A tryptophan, the only one in the chain, marks this site on the flavodoxin domain-containing protein from Caldisericum exile. It sits in a loop beside a helix rich in phenylalanine and isoleucine.

Target sequence: MNEIAVYFSGTGKNKLLGEAIKEIRDCKILEIKDNLKRNFFRDAFYTIIGKVVDIEPSTFDFDEFEKVFILTPIWASNIPFPMRSFIVKNRNALINKEIIFVSSSGFGERNKSVLTKLNEILGSVVEKALFVKEADVNSGKYRELLEKFLNEL

Starting 64-residue minibinder: MKITKKQFKQFVDVLLDMYLKENGIDTELKEKFKKENPEFMKKLEKKAKEFLRDVMGVDDETLN

The predicted pose of the binder on its target:
């Protein structure tokens, strides 16, 4: 009821994670769209430099939510520029919310670096995160991992 | 547009990762590849500068 899943997805894997959270939590869901054609070099460059671009406006009033799940792939060991754009444009509304990070790009040392960058963008510390390996998304195991993670919140 | 030297090197590193993946070279060998192929790395950096200048509009100062 007072929860929303906000996702950005390049290959569809983080969409699957967001849809599963919506089912398990019975929450709202929002896709972030920058409406740009995917281009590997531009996307990497924009992500590296922290470019902020226009994104489709949200139809939701974020004051309605107490908890926000942020779901995104990891690009160039960083938060993809479309998700950065969402966070920057909505920072005032997000700063007082409980933020939970979920990503299909699970890997060790890079996970810590990405969370540090996410915290810098948000201006607060994200304490709860789940990184899901692409193999676990492909096999369907992600559902079990999500249920366990979500029950421990 | 200006970028930092760190951002430029990050971009070059992304280009190298893509090259290694496309040619079936194990990414654990990346540092060895760089040491053994200095002329390739010079060409890769030049290509990165050209792309950033010509396509992304990065200032020549930053790339020189």
């Amino acid at each position: 009821m007072n929860e929303i899943a906000v996702y950005f997805s390049g290959t569809g894997k983080n969409k699957l994670l967001g849809e599963a959270i919506k089912e398990i939590r019975d929450c709202k869901i929002l896709e972030i769209k920058d409406n740009l054609k995917r281009n590997f070099f531009r996307d990497a460059f924009y992500t590296i430099i922290g470019k902020v671009v226009d994104i489709e406006p949200s139809t939701f009033d974020f004051d309605e939510f107490e908890k926000v799940f942020i779901l995104t792939p990891i690009w160039a060991s960083n938060i993809p520029f479309p998700m950065r754009s969402f966070i920057v444009k909505n920072r005032n509304a997000l700063i007082n919310k409980e933020i939970i990070f979920v990503s299909s790009s699970g890997f060790g040392e890079r996970n810590k670096s990405v969370l540090t960058k996410l915290n810098e963008i948000l201006g607060s510390v994200v304490e709860k995160a789940l990184f899901v390996k692409e193999a676990d998304v492909n096999s369907g195991k992600y559902r079990e991992l999500l249920e366990k993670f979500l029950n421990e919140l | 547009m200006k970028i930092t030297k760190k951002q430029f090197k990050q971009f070059v590193d992304v280009l190298l990762d893509m090259y290694l993946k496309e040619n079936g070279i194990d990414t654990e060998l990346k540092e060895k590849f760089k040491k053994e192929n200095p002329e390739f790395m010079k060409k890769l950096e030049k290509k990165a500068k050209e792309f950033l200048r010509d396509v992304m509009g990065v200032d020549d100062e930053t790339l020189n």

All structures and binding effects here are computed estimates, untested by experiment. At the start, the binder's first helix lies along target Phe40, Phe41, Phe45, Ile48 and Ile49 and reaches Ala76, next to Trp75. Its third helix and terminal loops gather around target Phe41, Arg42 and Phe45. Each trial alters the binder in the best design so far, which I call the baseline.

The first trial is M18F, and predicted binding is improved. In the first helix, the new ring meets target Phe40 and Phe41 just as methionine did, but a flat, rigid side chain probably fits those aromatic neighbors better. Phe18 joins the baseline.

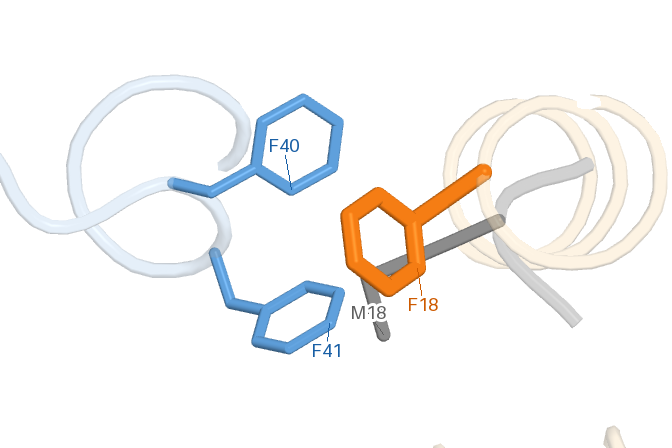
M18F beside target Phe40 and Phe41, with the old side chain gray, the new one orange and target residues blue. Each close-up shows one of several predicted models, with close polar atoms joined by dashes; only those that persist from model to model count as bonds in the text.

Together, Q7W, Q10S and L15F are predicted to be strongly deleterious. In the first helix, Gln7 lay against target Ile48 and Ile49, Gln10 against Ile48, and Leu15 against Phe41. The variant has no reliable placement, so crowding by the new rings is only a guess.

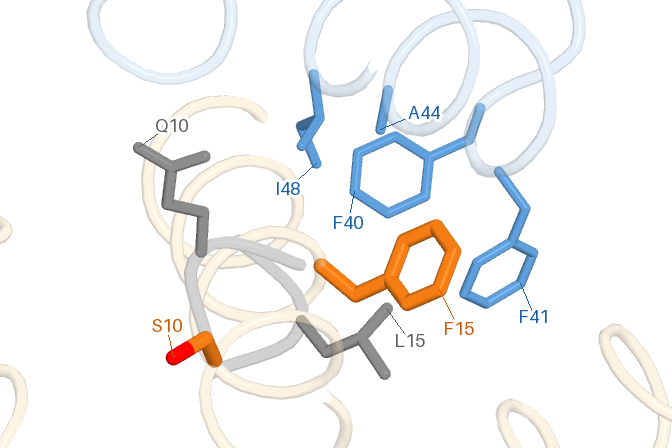
L15F and Q10S with target Phe40, Phe41, Ala44 and Ile48.

With I3H, the design is much less likely to bind, by the model. Ile3, in the binder's opening loop, rested on target Phe45, and with histidine no dependable pose emerges. A polar ring may be poor cover for that greasy surface.

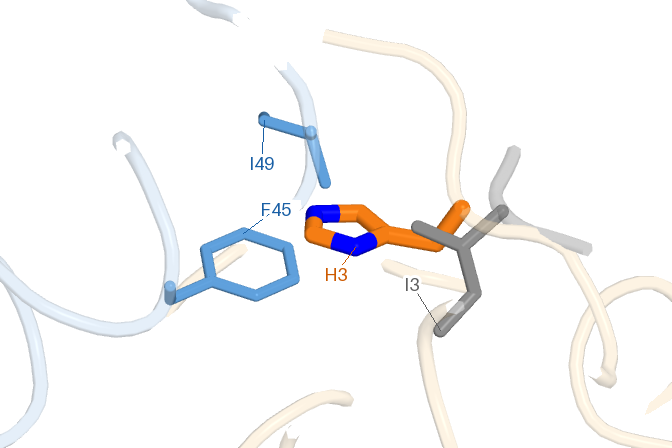
I3H laid onto the earlier pose, near target Phe45 and Ile49.

F11R is predicted to be severely damaging. Binder Phe11 reached from the first helix to target Phe41, Phe45 and Ile48. The arginine variant cannot be placed with confidence, plausibly because it would bury a charge among hydrophobic side chains.

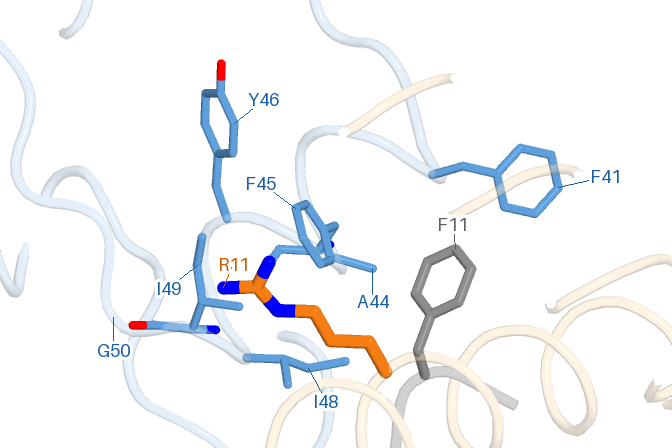
F11R superimposed on the earlier pose, among target Phe41, Ala44, Phe45 and Ile48.

Next comes V14I, and predicted binding is greatly improved. Valine in the first helix touched target Phe40 and Ala76, whereas isoleucine meets Ala44, Thr47, Trp75 and Asn78. The extra carbon seems to help fill the space between the target's helix and its tryptophan loop.

The whole binder also resettles. Its Gln7 hydrogen-bonds to the backbone of target Ile48, while its Phe11 and Asp13 pick up target Ala44 and Ala76, respectively. In exchange, binder Ile3 leaves target Phe45, Gln7 leaves Ile49 and Gln10 leaves Ile48. Ile14 is kept, along with this new seating.

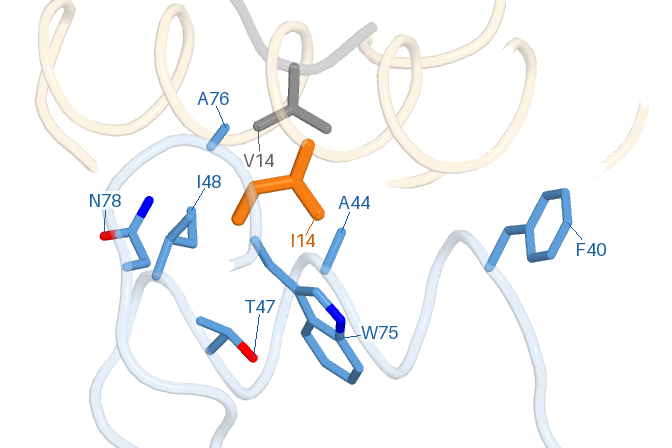
V14I with target Phe40, Ala44, Thr47, Trp75, Ala76 and Asn78.

M56G sharply reduces predicted binding. Met56, in the third helix, covered target Arg42 and Phe45, and without it the pose becomes uncertain. Glycine removes that cover with nothing added to replace it, and may also loosen the helix.

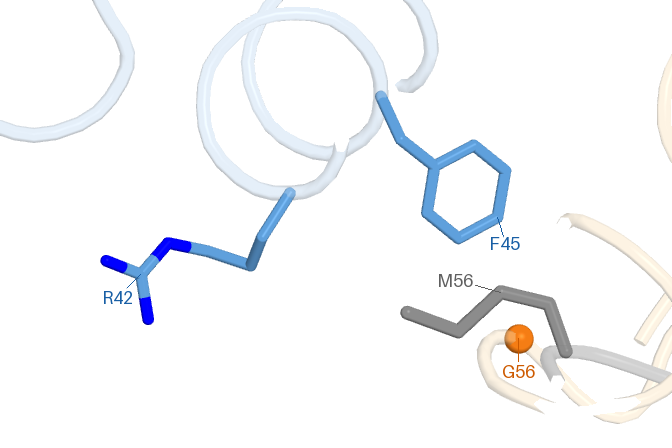
M56G beside target Arg42 and Phe45.

The loop change D26S is predicted to be highly deleterious. Binder Asp26 sat near the like charge of target Glu134, so one might expect relief from serine, which makes no lasting contact. Instead the binder slips toward its earlier seating, losing the hydrogen bond to target Ile48 and regaining the contacts given up with V14I. The local contacts do not explain this.

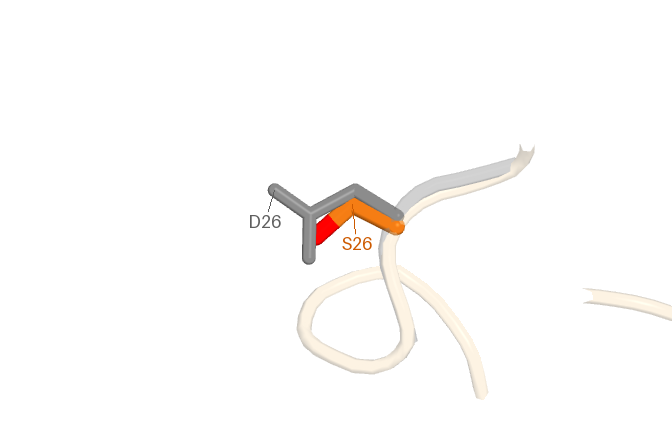
D26S with the old binder laid onto the new pose and no target residue close enough to draw.

Pairing F18E with K21Y leaves the design far less likely to bind, by the model. In the baseline's seating, Phe18 lies against target Phe40, Asp43, Ala44 and Trp75, and glutamate retains only Phe40. Farther along the first helix, tyrosine forfeits the salt bridge from Lys21 to target Glu134, and the pose moves. Either loss could matter, as could bringing an acid toward target Asp43.

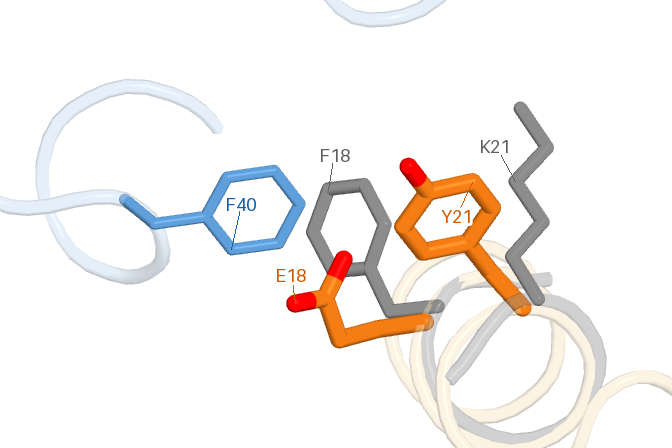
F18E and K21Y near target Phe40, with the old binder laid onto the new pose.

Predicted binding falls steeply with F18H, Y19L and K30T. Histidine meets target Phe40 and Phe41 but lacks the phenylalanine's contacts with Asp43, Ala44 and Trp75. Binder Tyr19 and Lys30 only grazed target Phe40 and Ala76, respectively, and their replacements find no steady partner as the binder shifts. Position 18 is my main suspect, though the trial does not isolate it.

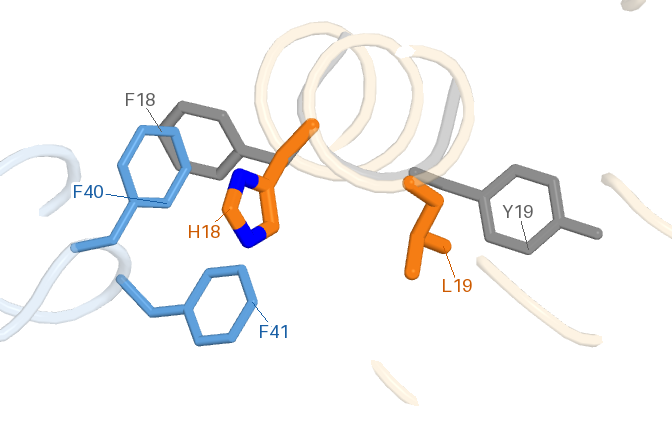
F18H and Y19L near target Phe40 and Phe41, with the old binder aligned to the new pose.

The combination of K30F and F51M is predicted to be very damaging. The second helix loses the light touch of Lys30 on target Ala76, while Met51 in the third helix still meets target Phe41, as the ring did. The binder again slides toward its earlier seating, and these small local differences do not reveal which change is responsible.

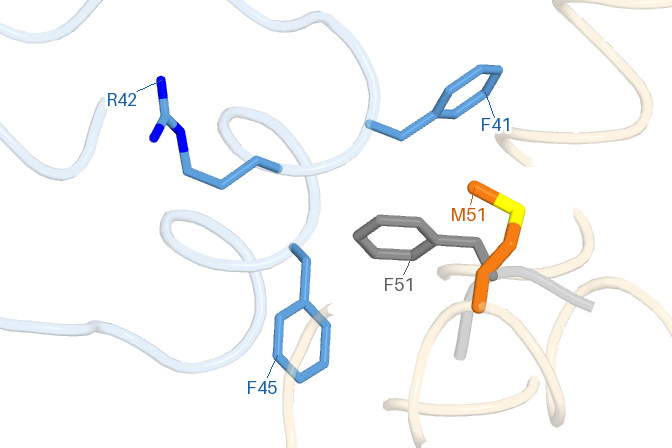
F51M with target Phe41, Arg42 and Phe45.

D17N, E28I and M56E together greatly reduce predicted binding. Binder Asp17 hydrogen-bonded to the backbone of target Ala76, Glu28 brushed target Gly106, Phe107 and Lys133, and Met56 covered target Arg42 and Phe45. No trustworthy pose remains. A carboxylate beside Phe45 could be costly even with an arginine nearby, but the other changes may contribute.

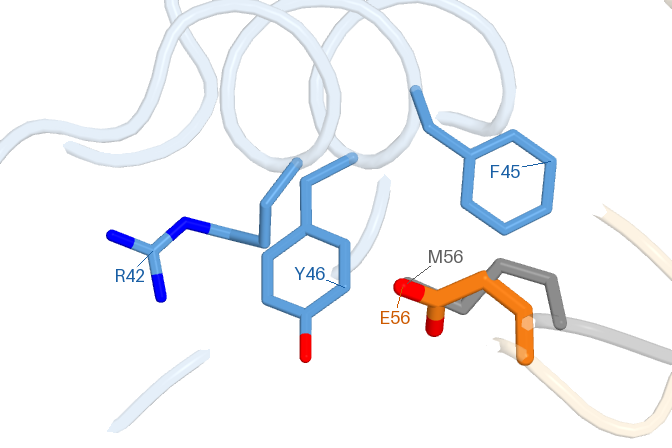
M56E with target Arg42, Phe45 and Tyr46.

T62S is predicted to be neutral. Neither side chain, in the binder's closing loop, holds a contact with the target, and the baseline keeps threonine.

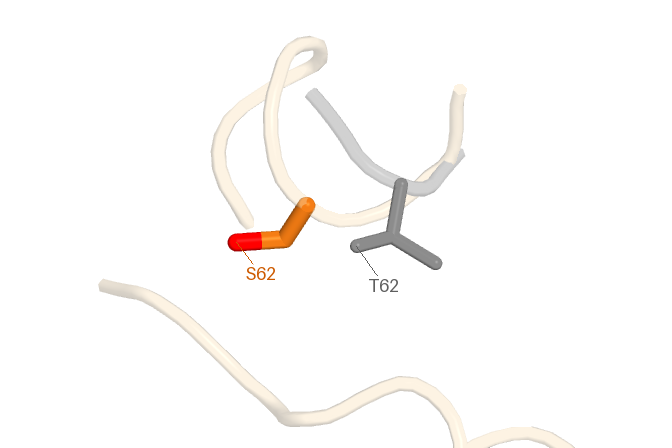
T62S with the old binder aligned to the new pose and no target residue near enough to show.

With I14V, F18M and M56V, the model finds binding much less likely. The first two changes undo the earlier gains around target Ala44 and Trp75, the third shortens the side chain over target Arg42 and Phe45, and the pose is left unresolved. This variant is simply the starting design plus M56V, which suggests that valine, branched and less comfortable in helices, stands in poorly for that methionine.

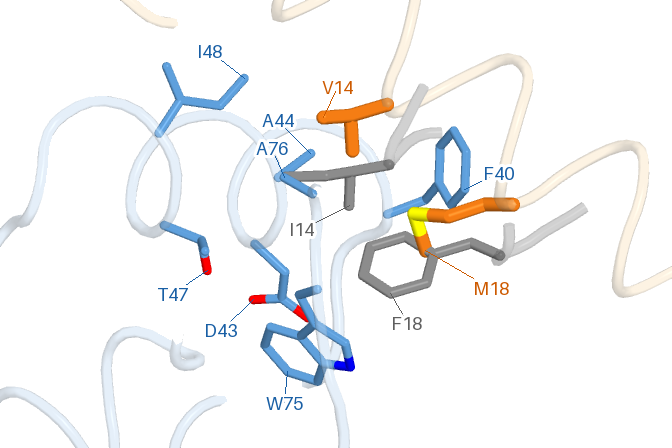
I14V and F18M with target Phe40, Asp43, Ala44, Thr47 and Trp75.

L15F, E22D and F51L are predicted to be strongly deleterious as a set. Binder Leu15 fitted among target Phe40, Phe41 and Ala44, with Glu22 against Phe40 and Phe51 against Phe41. There is no reliable new pose to inspect. Both variants carrying L15F have fared badly, hinting at limited room, but neither tests it alone.

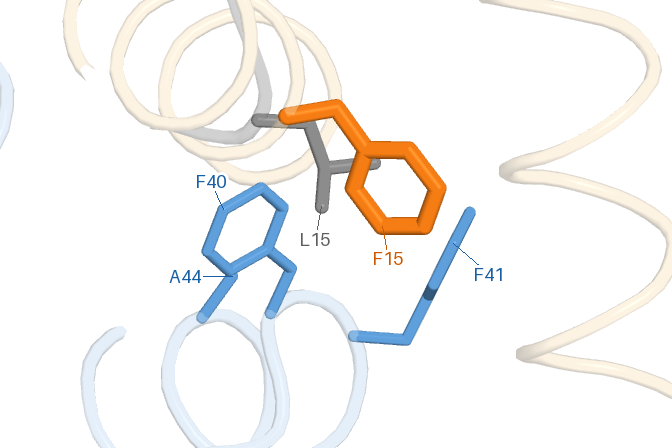
L15F laid onto the earlier pose, beside target Phe40, Phe41 and Ala44.

D17E and E28G are predicted to be beneficial as a pair. Glu17, in the first helix, preserves the aspartate's packing and backbone hydrogen bond at target Ala76. In the binder's loop, Gly28 still skims target Gly106 and Phe107 but no longer Lys133. The longer acid may reach more comfortably, or glycine may ease the turn, but the contacts hardly differ. Both changes enter the baseline.

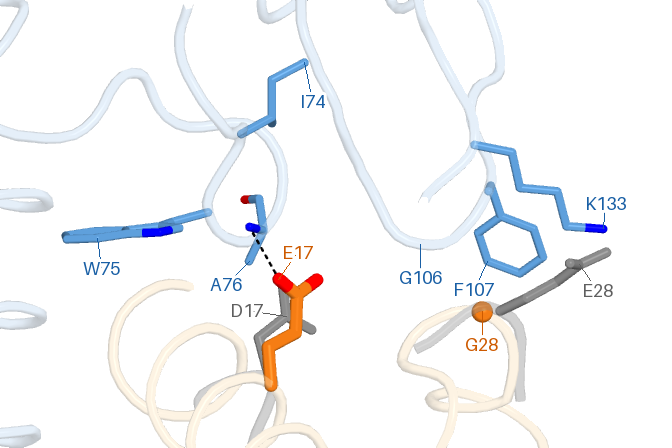
D17E and E28G with target Trp75, Ala76, Gly106, Phe107 and Lys133.

Combining E45S, F51W and M56G in the third helix is predicted to be advantageous. Binder position 45 has no steady contact before or after. Where Phe51 met only target Phe41, Trp51 spans Phe41, Arg42 and Phe45, while Gly56 merely grazes the Phe45 that methionine covered. Since M56G alone was predicted to be very damaging, the likely reading is that the broad indole takes over the methionine's job. All three changes are carried forward.

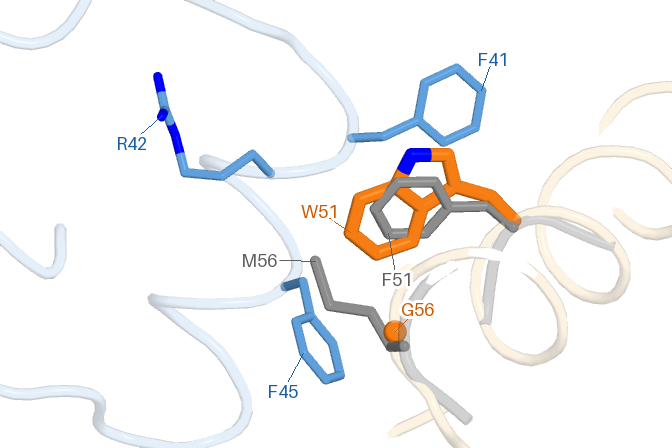
F51W and M56G with target Phe41, Arg42 and Phe45.

After L15M, predicted binding is sharply reduced. Methionine keeps target Phe41 but drops the leucine's contacts with Phe40 and Ala44. As the binder shifts, its Gln7 loses the hydrogen bond to target Ile48, its Phe11 leaves Ala44 and its Ile14 leaves Thr47. Leucine's branched shape appears to brace the helix in a way that hydrophobicity alone cannot.

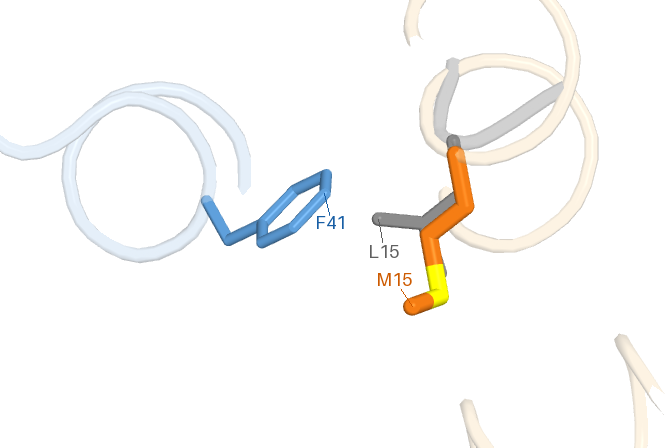
L15M beside target Phe41, with the old binder laid onto the new pose.

I14R with V58I makes the design far less likely to bind, by the model. Binder Ile14 was nestled among target Ala44, Thr47, Trp75, Ala76 and Asn78, and Val58 in the closing loop touched target Phe45. The variant has no convincing placement. A long, charged side chain in that snug space is the likelier cause, although V58I is not tested separately.

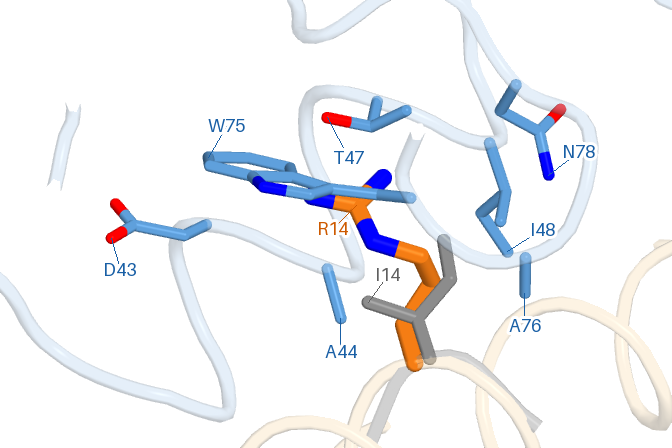
I14R superimposed on the earlier pose, among target Ala44, Thr47, Trp75, Ala76 and Asn78.

The best design overall therefore carries V14I, D17E, M18F, E28G, E45S, F51W and M56G. Its predicted binding is greatly improved over the start, and its interface is modeled with confidence.

Final sequence: MKITKKQFKQFVDILLEFYLKENGIDTGLKEKFKKENPEFMKKLSKKAKEWLRDVGGVDDETLN

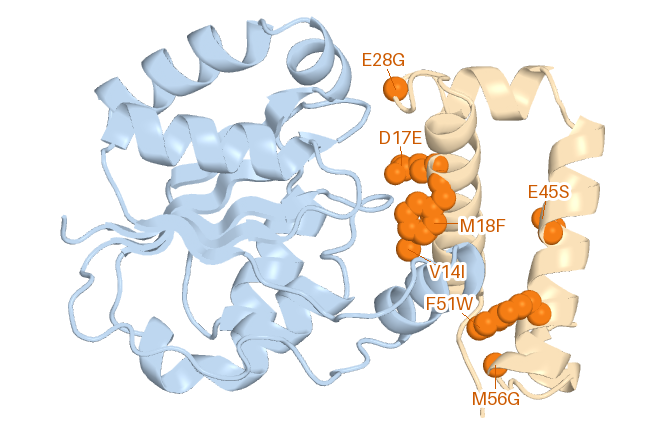
The whole final complex, with the target pale blue, the binder pale orange and side chains that differ from the start as orange spheres.

The predictions favor a binder that lays a closely fitted hydrophobic helix face between the target's phenylalanine-rich helix and its Trp75 loop. On the binder, that means an aromatic ring at 11, isoleucine at 14, leucine at 15 and phenylalanine at 18, all converging on the small target Ala44. They also favor covering target Phe41, Arg42 and Phe45, either with binder Trp51 or with Phe51 and Met56 together, while binder Met1, Leu52 and Val58 complete the patch around Phe45.

Polar side chains suit the rim. Binder Gln7, Glu17 and Thr27 hydrogen-bond to the target backbone at Ile48, Ala76 and Gly106, respectively, and binder Lys21 and Thr27 engage target Glu134, though none of these links is tested alone. The models argue against putting charged or polar residues in the hydrophobic center, uncovering target Phe45 without a replacement, and assuming that a mild change such as L15M or D26S is safe, since either can reseat the whole binder.